Researcher: This site asks a binder to deal with bulky aromatic side chains right beside a cluster of positive charges, so one small surface has to meet both greasy and polar groups. The target is an HTH merR-type domain-containing protein from Actinomycetes, and the binder is a 72-residue miniprotein.

Target sequence: MSDHVTIGAAAALFGLTPATLRWWERQGLLPVADRVGGRRVYDGTALRRIGLACLCTVVGDMPLHRAALVSNGSSTNTRWRRAVVTEIERLDRDLARLARADRYLRHLVQCVDDDPVADCAYLDAELVDCTPRGRCTESDLVAAARAAPRPGPAADGHEKRSRRDGIRSADGARCPACDGSFTPLRRGRPRTYCSARCRQRAHRTRGRISAG

Starting binder: MLVGGMSEREFKEFYSAFLEFAKENGPEDINLDSLRAFMRSVFGEDDDDDEDFSEDMDEFAREMLARILALL

The two are predicted to dock like this:
Amino acid sequence: MSDHVTIGAAAALFGLTPATLRWWERQGLLPVADRVGGRRVYDGTALRRIGLACLCTVVGDMPLHRAALVSNGSSTNTRWRRAVVTEIERLDRDLARLARADRYLRHLVQCVDDDPVADCAYLDAELVDCTPRGRCTESDLVAAARAAPRPGPAADGHEKRSRRDGIRSADGARCPACDGSFTPLRRGRPRTYCSARCRQRAHRTRGRISAG
Amino acid sequence: MLVGGMSEREFKEFYSAFLEFAKENGPEDINLDSLRAFMRSVFGEDDDDDEDFSEDMDEFAREMLARILALL
Repeated sequence: MSDHVTIGAAAALFGLTPATLRWWERQGLLPVADRVGGRRVYDGTALRRIGLACLCTVVGDMPLHRAALVSNGSSTNTRWRRAVVTEIERLDRDLARLARADRYLRHLVQCVDDDPVADCAYLDAELVDCTPRGRCTESDLVAAARAAPRPGPAADGHEKRSRRDGIRSADGARCPACDGSFTPLRRGRPRTYCSARCRQRAHRTRGRISAG
Repeated sequence: MLVGGMSEREFKEFYSAFLEFAKENGPEDINLDSLRAFMRSVFGEDDDDDEDFSEDMDEFAREMLARILALL
């Protein structure tokens, strides 16, 4: 009696499609599936691994290259734990930001003031805490605006490289070896590392990566 | 929102890879044919011998295209 299911049943269990599972395999998020009669099969361990991949990507919003360190089963204990810690830290920052925003917005809805711009005593503090205005020490906003450095029209050597067309390449993959952001701008097959040098270095040095 | 369970972050990674592929290999048009060409470059290996593979990949390409067009 077989203790495995085919790709259709495995995908359906987690609200995925077979195409997604095939894509995850090619990206290294999952190991190559076992086969019976030429068809992919998934036993209990393989299903738990798909579930873990879901928790990392769909639920946890981890970048694919970092999620692969956790779900593929090929990483050392140190490497996958560090990948998880990095994402927990990112999630904690997002939670803190969202919690602060939620608190202030609830204040606005419940506030007895008629005009939040004119009357809200908390607005100035919120601007300092949650926007770049807080980088300026001037308490008066007009004075702060006058004192704030302005980006030059074409600042030499300090061009606003982070400001590209719409979607920034900063959402691209991160290299596990050097932690550099790279866009998989090469061809077709997505890469785990930004370069062959980093791939080889990662093979040799994974046990030495220190916590930030 | 999600396409086949793919997160927003994963979709952006896929879309970036597709745009690079199209820039390097043309055509740069965003349509089903260019997306199929990208998919073939990723999956055109001998380990894709399942009869359902072609149909699954066509469904995936159509879903990804719809999501890309909604972004534009």

Modeller: All structures and effects on binding here come from computation, not measurement.

Researcher: What does Ala17Trp do in the binder's first helix?

Modeller: Predicted affinity is essentially unchanged. Ala17 has no stable contact, and the much larger tryptophan only grazes target Gln27. The binder shifts, bringing its Phe38 against target Trp23 while its Glu10 loses a hydrogen bond to that residue. The starting design stays.

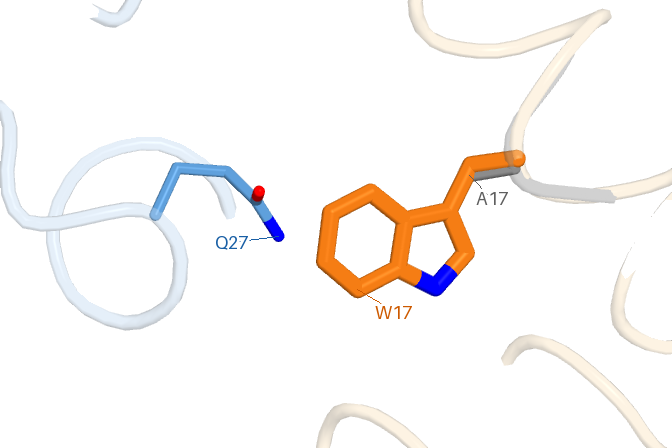
Ala17Trp near target Gln27, with the old side chain gray, the new one orange and the target blue. These views use one predicted model apiece and draw its polar contacts as dashes; the text counts only contacts that most of the models share.

Researcher: And Phe14Glu, in the same helix?

Modeller: That mutant is predicted to bind far more weakly and is dropped. Binder Phe14 rests against target Trp23, whereas the mutant cannot be placed reliably. Its contacts are therefore unknown, but a carboxylate is probably a poor substitute for a nonpolar ring against an indole.

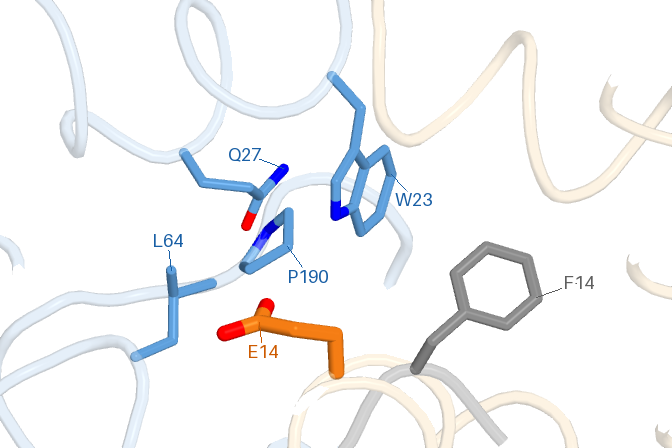
Phe14Glu overlaid on the earlier pose, with target Trp23, Gln27, Leu64 and Pro190.

Researcher: What about Gly4Asn with Glu20Arg?

Modeller: The pair is computed to be neutral and is not kept. In the binder's opening loop, Gly4 hydrogen-bonds through its backbone to target Thr20, while asparagine merely brushes target Leu16, Thr17 and Thr20. Binder position 20, in the first helix, makes no lasting contact either way. The pose moves, with packing gained and lost elsewhere.

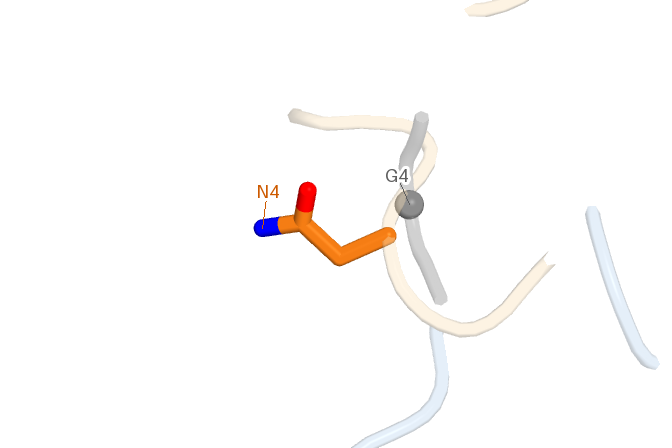
Gly4Asn, with no target residue near enough to be drawn.

Researcher: How does Arg9Phe fare in the first helix?

Modeller: Predicted affinity decreases, so arginine stays. Binder Arg9 lies against target Asp61 and Pro63, forming a salt bridge with Asp61 and a hydrogen bond to its backbone. The mutant has no trustworthy pose. Those polar links seem to outweigh any repulsion from nearby target Arg90.

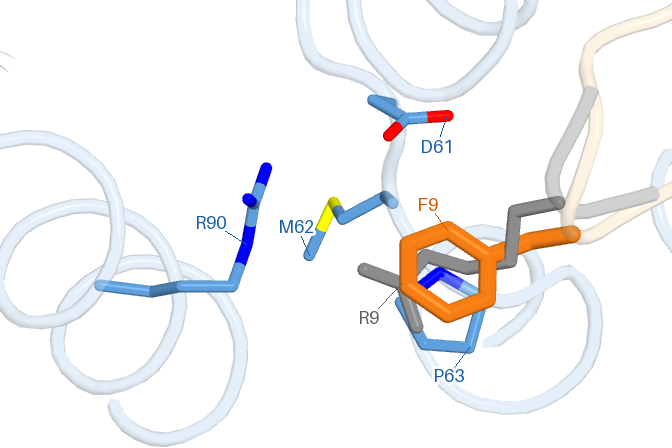
Arg9Phe with target Asp61, Met62, Pro63 and Arg90.

Researcher: What happens with Glu10Gln and Phe21Trp, both in that helix?

Modeller: This mutant is predicted to bind more tightly and becomes the best design so far. Glu10 hydrogen-bonds to target Trp23 and Trp24 and touches Leu64. Glutamine keeps the Trp24 and Leu64 contacts, gives up Trp23, and both bonds to and leans on target Thr57. Its amide can donate as well as accept hydrogen bonds, which may suit these uncharged neighbours.

Binder position 21 has no steady contact before or after, but the swaps come together, so neither can take the credit. The pose also shifts: among other changes, binder Glu28 gains a salt bridge to target Arg191, and binder Asp56 loses one to target Arg22.

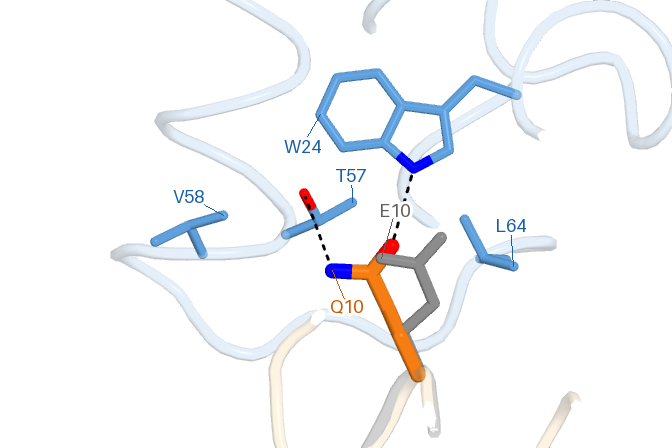
Glu10Gln with target Trp24, Thr57, Val58 and Leu64.

Researcher: On that background, what do Phe60Ile and Leu69Tyr do in the fourth helix?

Modeller: They are computed to be strongly unfavorable and are discarded. Phe60 sits against target Ala19, Leu69 has no regular partner, and the mutant yields no dependable pose. Losing the ring at 60 may be the cause, though an effect of tyrosine on the binder's fold cannot be excluded.

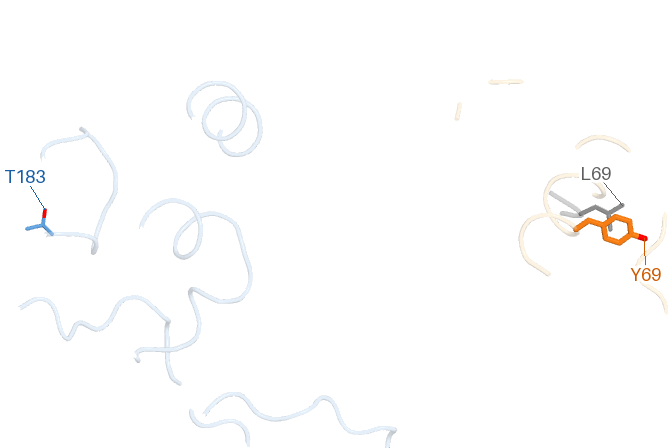
Leu69Tyr with target Thr183.

Researcher: And Asp47Ser with Asp49Leu, in the third helix?

Modeller: Predicted affinity decreases, and both aspartates stay. In the best design so far, Asp47 pairs with target Arg40, while Asp49 forms salt bridges to target Arg22, Arg35 and Arg40. Neither replacement holds a contact, and the shifted binder also loses the link from its Glu28 to target Arg191. This arginine cluster appears to favor acidic partners.

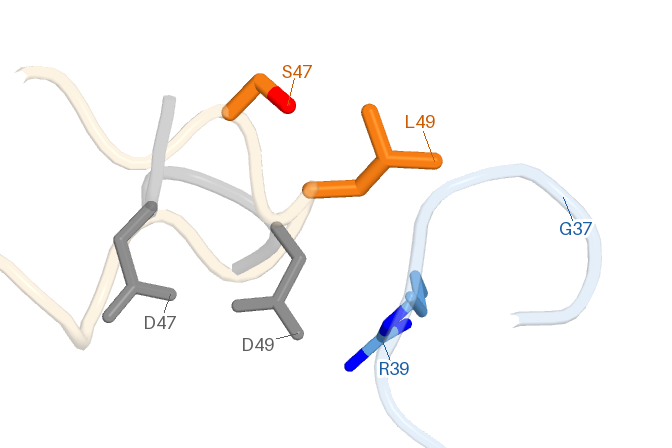
Asp49Leu and Asp47Ser with target Gly37 and Arg39.

Researcher: What does Arg9Trp give?

Modeller: It is predicted to bind more weakly and is set aside. Tryptophan hydrogen-bonds to target Asp61 and touches Met62, but cannot form arginine's salt bridge. The pose shifts too, breaking hydrogen bonds from binder Gly4 to target Thr20 and from binder Gln10 to target Trp24. Both aromatic swaps at position 9 remove the positive charge, which suggests that it matters.

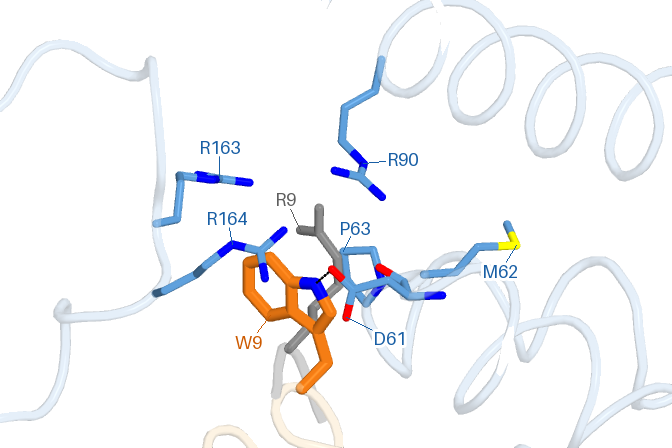
Arg9Trp with target residues including Asp61, Met62, Pro63 and Arg90.

Researcher: How about Lys23Arg in the binder's first helix?

Modeller: Predicted affinity stays about level, so lysine remains. Lys23 touches target Arg187, whereas arginine finds no steady partner, and some packing is lost elsewhere. These contacts apparently contribute little.

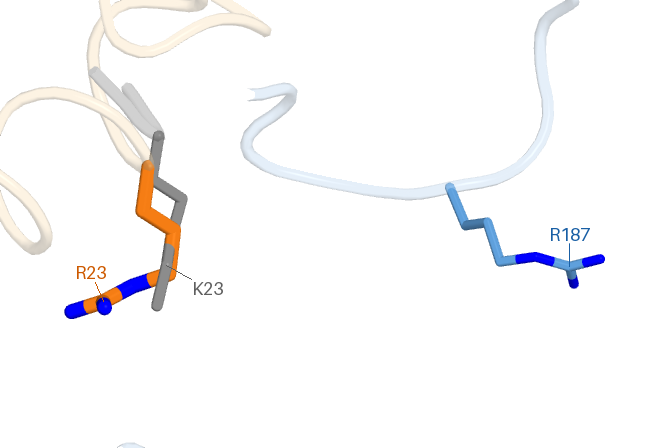
Lys23Arg with target Arg187.

Researcher: And Asp48Glu in the third helix?

Modeller: This swap is computed to be favorable and joins the best design so far. Neither residue makes a persistent target contact, so direct contacts do not explain it. The effect may be indirect: in the shifted pose, binder Asp46 gains a salt bridge to target Arg35, and binder Asp50 settles against target Arg40 and bonds to its backbone. Contacts with target Leu185 and Arg191 are lost.

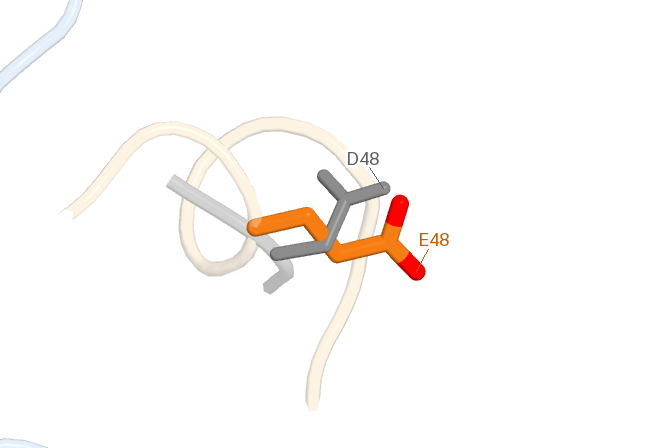
Asp48Glu, with no target residue within drawing distance.

Researcher: What comes of Phe43Met with Asp46Gly?

Modeller: The mutant is predicted to bind more weakly and is not carried forward. Phe43, in the loop after the second helix, lies against target Arg22, Trp23 and Arg26, and methionine misses Arg26. Asp46, in the third helix, forms salt bridges with target Arg26 and Arg35, whereas glycine scarcely reaches Arg35. Binder Asp50 also loses its packing and backbone bond with target Arg40. Either swap could be responsible.

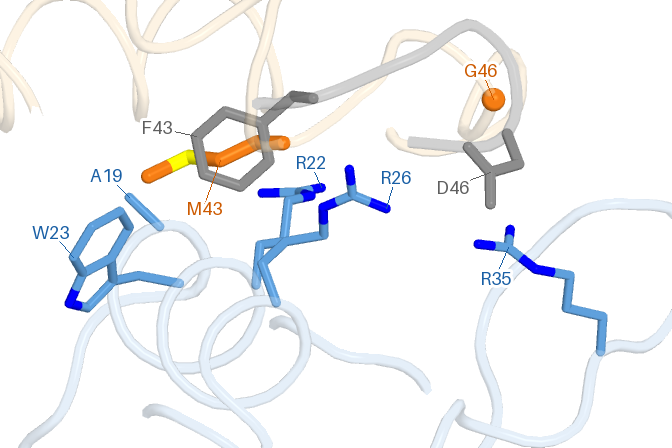
Phe43Met and Asp46Gly with target Ala19, Arg22, Trp23, Arg26 and Arg35.

Researcher: What about Gly4Leu with Phe53Tyr?

Modeller: Predicted affinity increases, making this the best design so far. Leu4 preserves the backbone hydrogen bond to target Thr20 and adds packing against Thr17. In the fourth helix, Tyr53 rests on target Arg22 as phenylalanine does, and binder Met57 regains contact with that arginine. Leucine's added nonpolar surface is a plausible contributor, but neither swap appears alone.

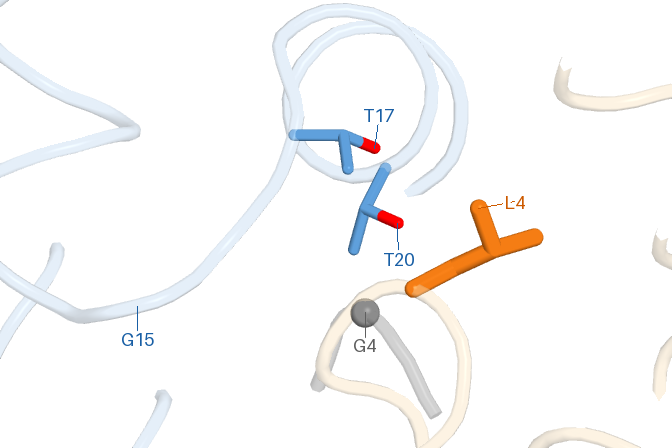
Gly4Leu with target Gly15, Thr17 and Thr20.

Researcher: From there, how does Leu4Thr with Asp47Leu do?

Modeller: The pair is computed to be unfavorable and is left out. Threonine keeps the bond to target Thr20 but trades packing on Thr17 for a hydrogen bond between backbones. Leu47 gives up aspartate's salt bridges to target Arg26 and Arg40, and as the pose moves, binder Asp46 loses its own to Arg26. Those losses may outweigh removing a negative charge near target Glu25.

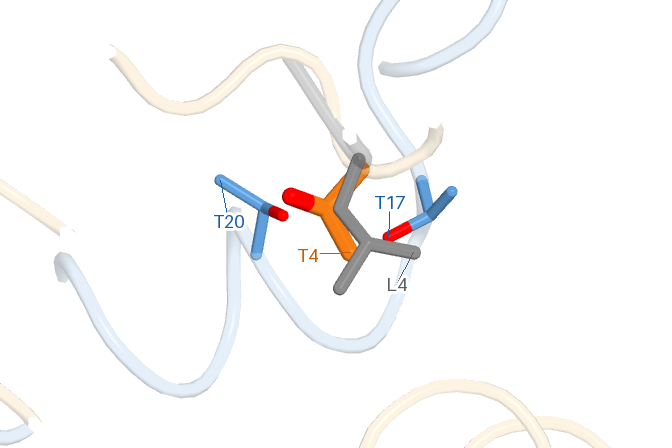
Leu4Thr with target Thr17 and Thr20.

Researcher: And Leu4Phe with Phe43Lys?

Modeller: Predicted affinity decreases sharply, so neither is adopted. Phe4 leaves target Thr17 and Thr20 for the target's Phe14, Cys54 and Val58. Lys43 loses the ring's packing and only skims target Arg26, while binder Asp46 loses its salt bridge there in the altered pose. A positive charge among arginines is probably costly, though the swaps cannot be separated.

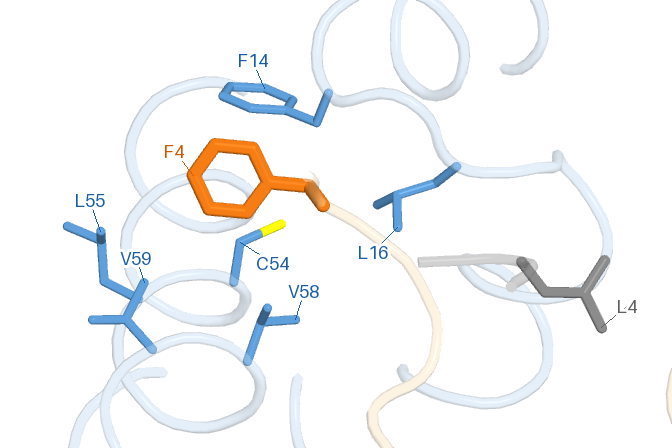
Leu4Phe with target Phe14, Leu16, Cys54, Leu55, Val58 and Val59.

Researcher: What does Val42Asp do in the second helix?

Modeller: It is predicted to bind more weakly, and valine stays. Val42 nestles against target Trp23 and Arg26, while aspartate makes only glancing contact with target Arg26 and Arg187. The binder shifts, gaining some contacts and losing others. Even beside an arginine, this position seems to need nonpolar packing more than negative charge.

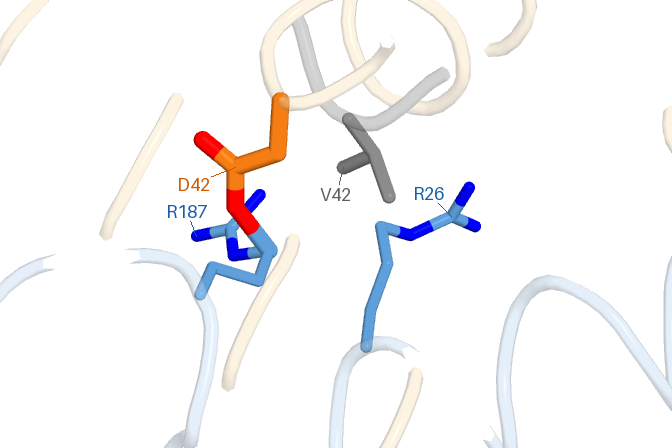
Val42Asp with target Arg26 and Arg187.

Researcher: Which design is best overall?

Modeller: The one carrying Gly4Leu, Glu10Gln, Phe21Trp, Asp48Glu and Phe53Tyr. It is predicted to bind far more tightly than the start, and its interface is modelled with confidence.

Final binder: MLVLGMSERQFKEFYSAFLEWAKENGPEDINLDSLRAFMRSVFGEDDEDDEDYSEDMDEFAREMLARILALL

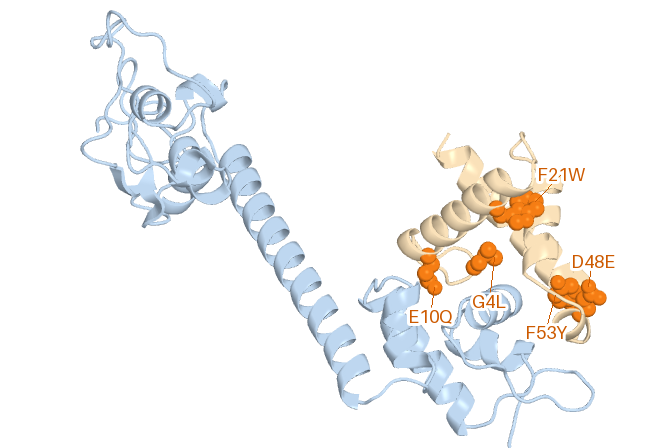
The final complex, with the target pale blue, the binder pale orange and side chains that differ from the start as orange spheres.

Researcher: So what does this target want from a binder?

Modeller: The predictions favor nonpolar cover for target Trp23, supplied by binder Phe14, Phe38, Val42 and Phe43. Beside it, they favor acidic residues at binder positions 46 to 51, facing target Arg22, Arg26, Arg35, Arg39 and Arg40. Binder position 9 does best with arginine, paired with target Asp61. Less certainly, because the evidence comes from paired swaps, they favor Leu4 against target Thr17, Gln10 by target Trp24 and Thr57, and Phe60 on target Ala19.

They argue against putting charges into the binder's nonpolar patch, replacing its Arg9 with an aromatic residue, or stripping carboxylates from the stretch that faces the target's arginines.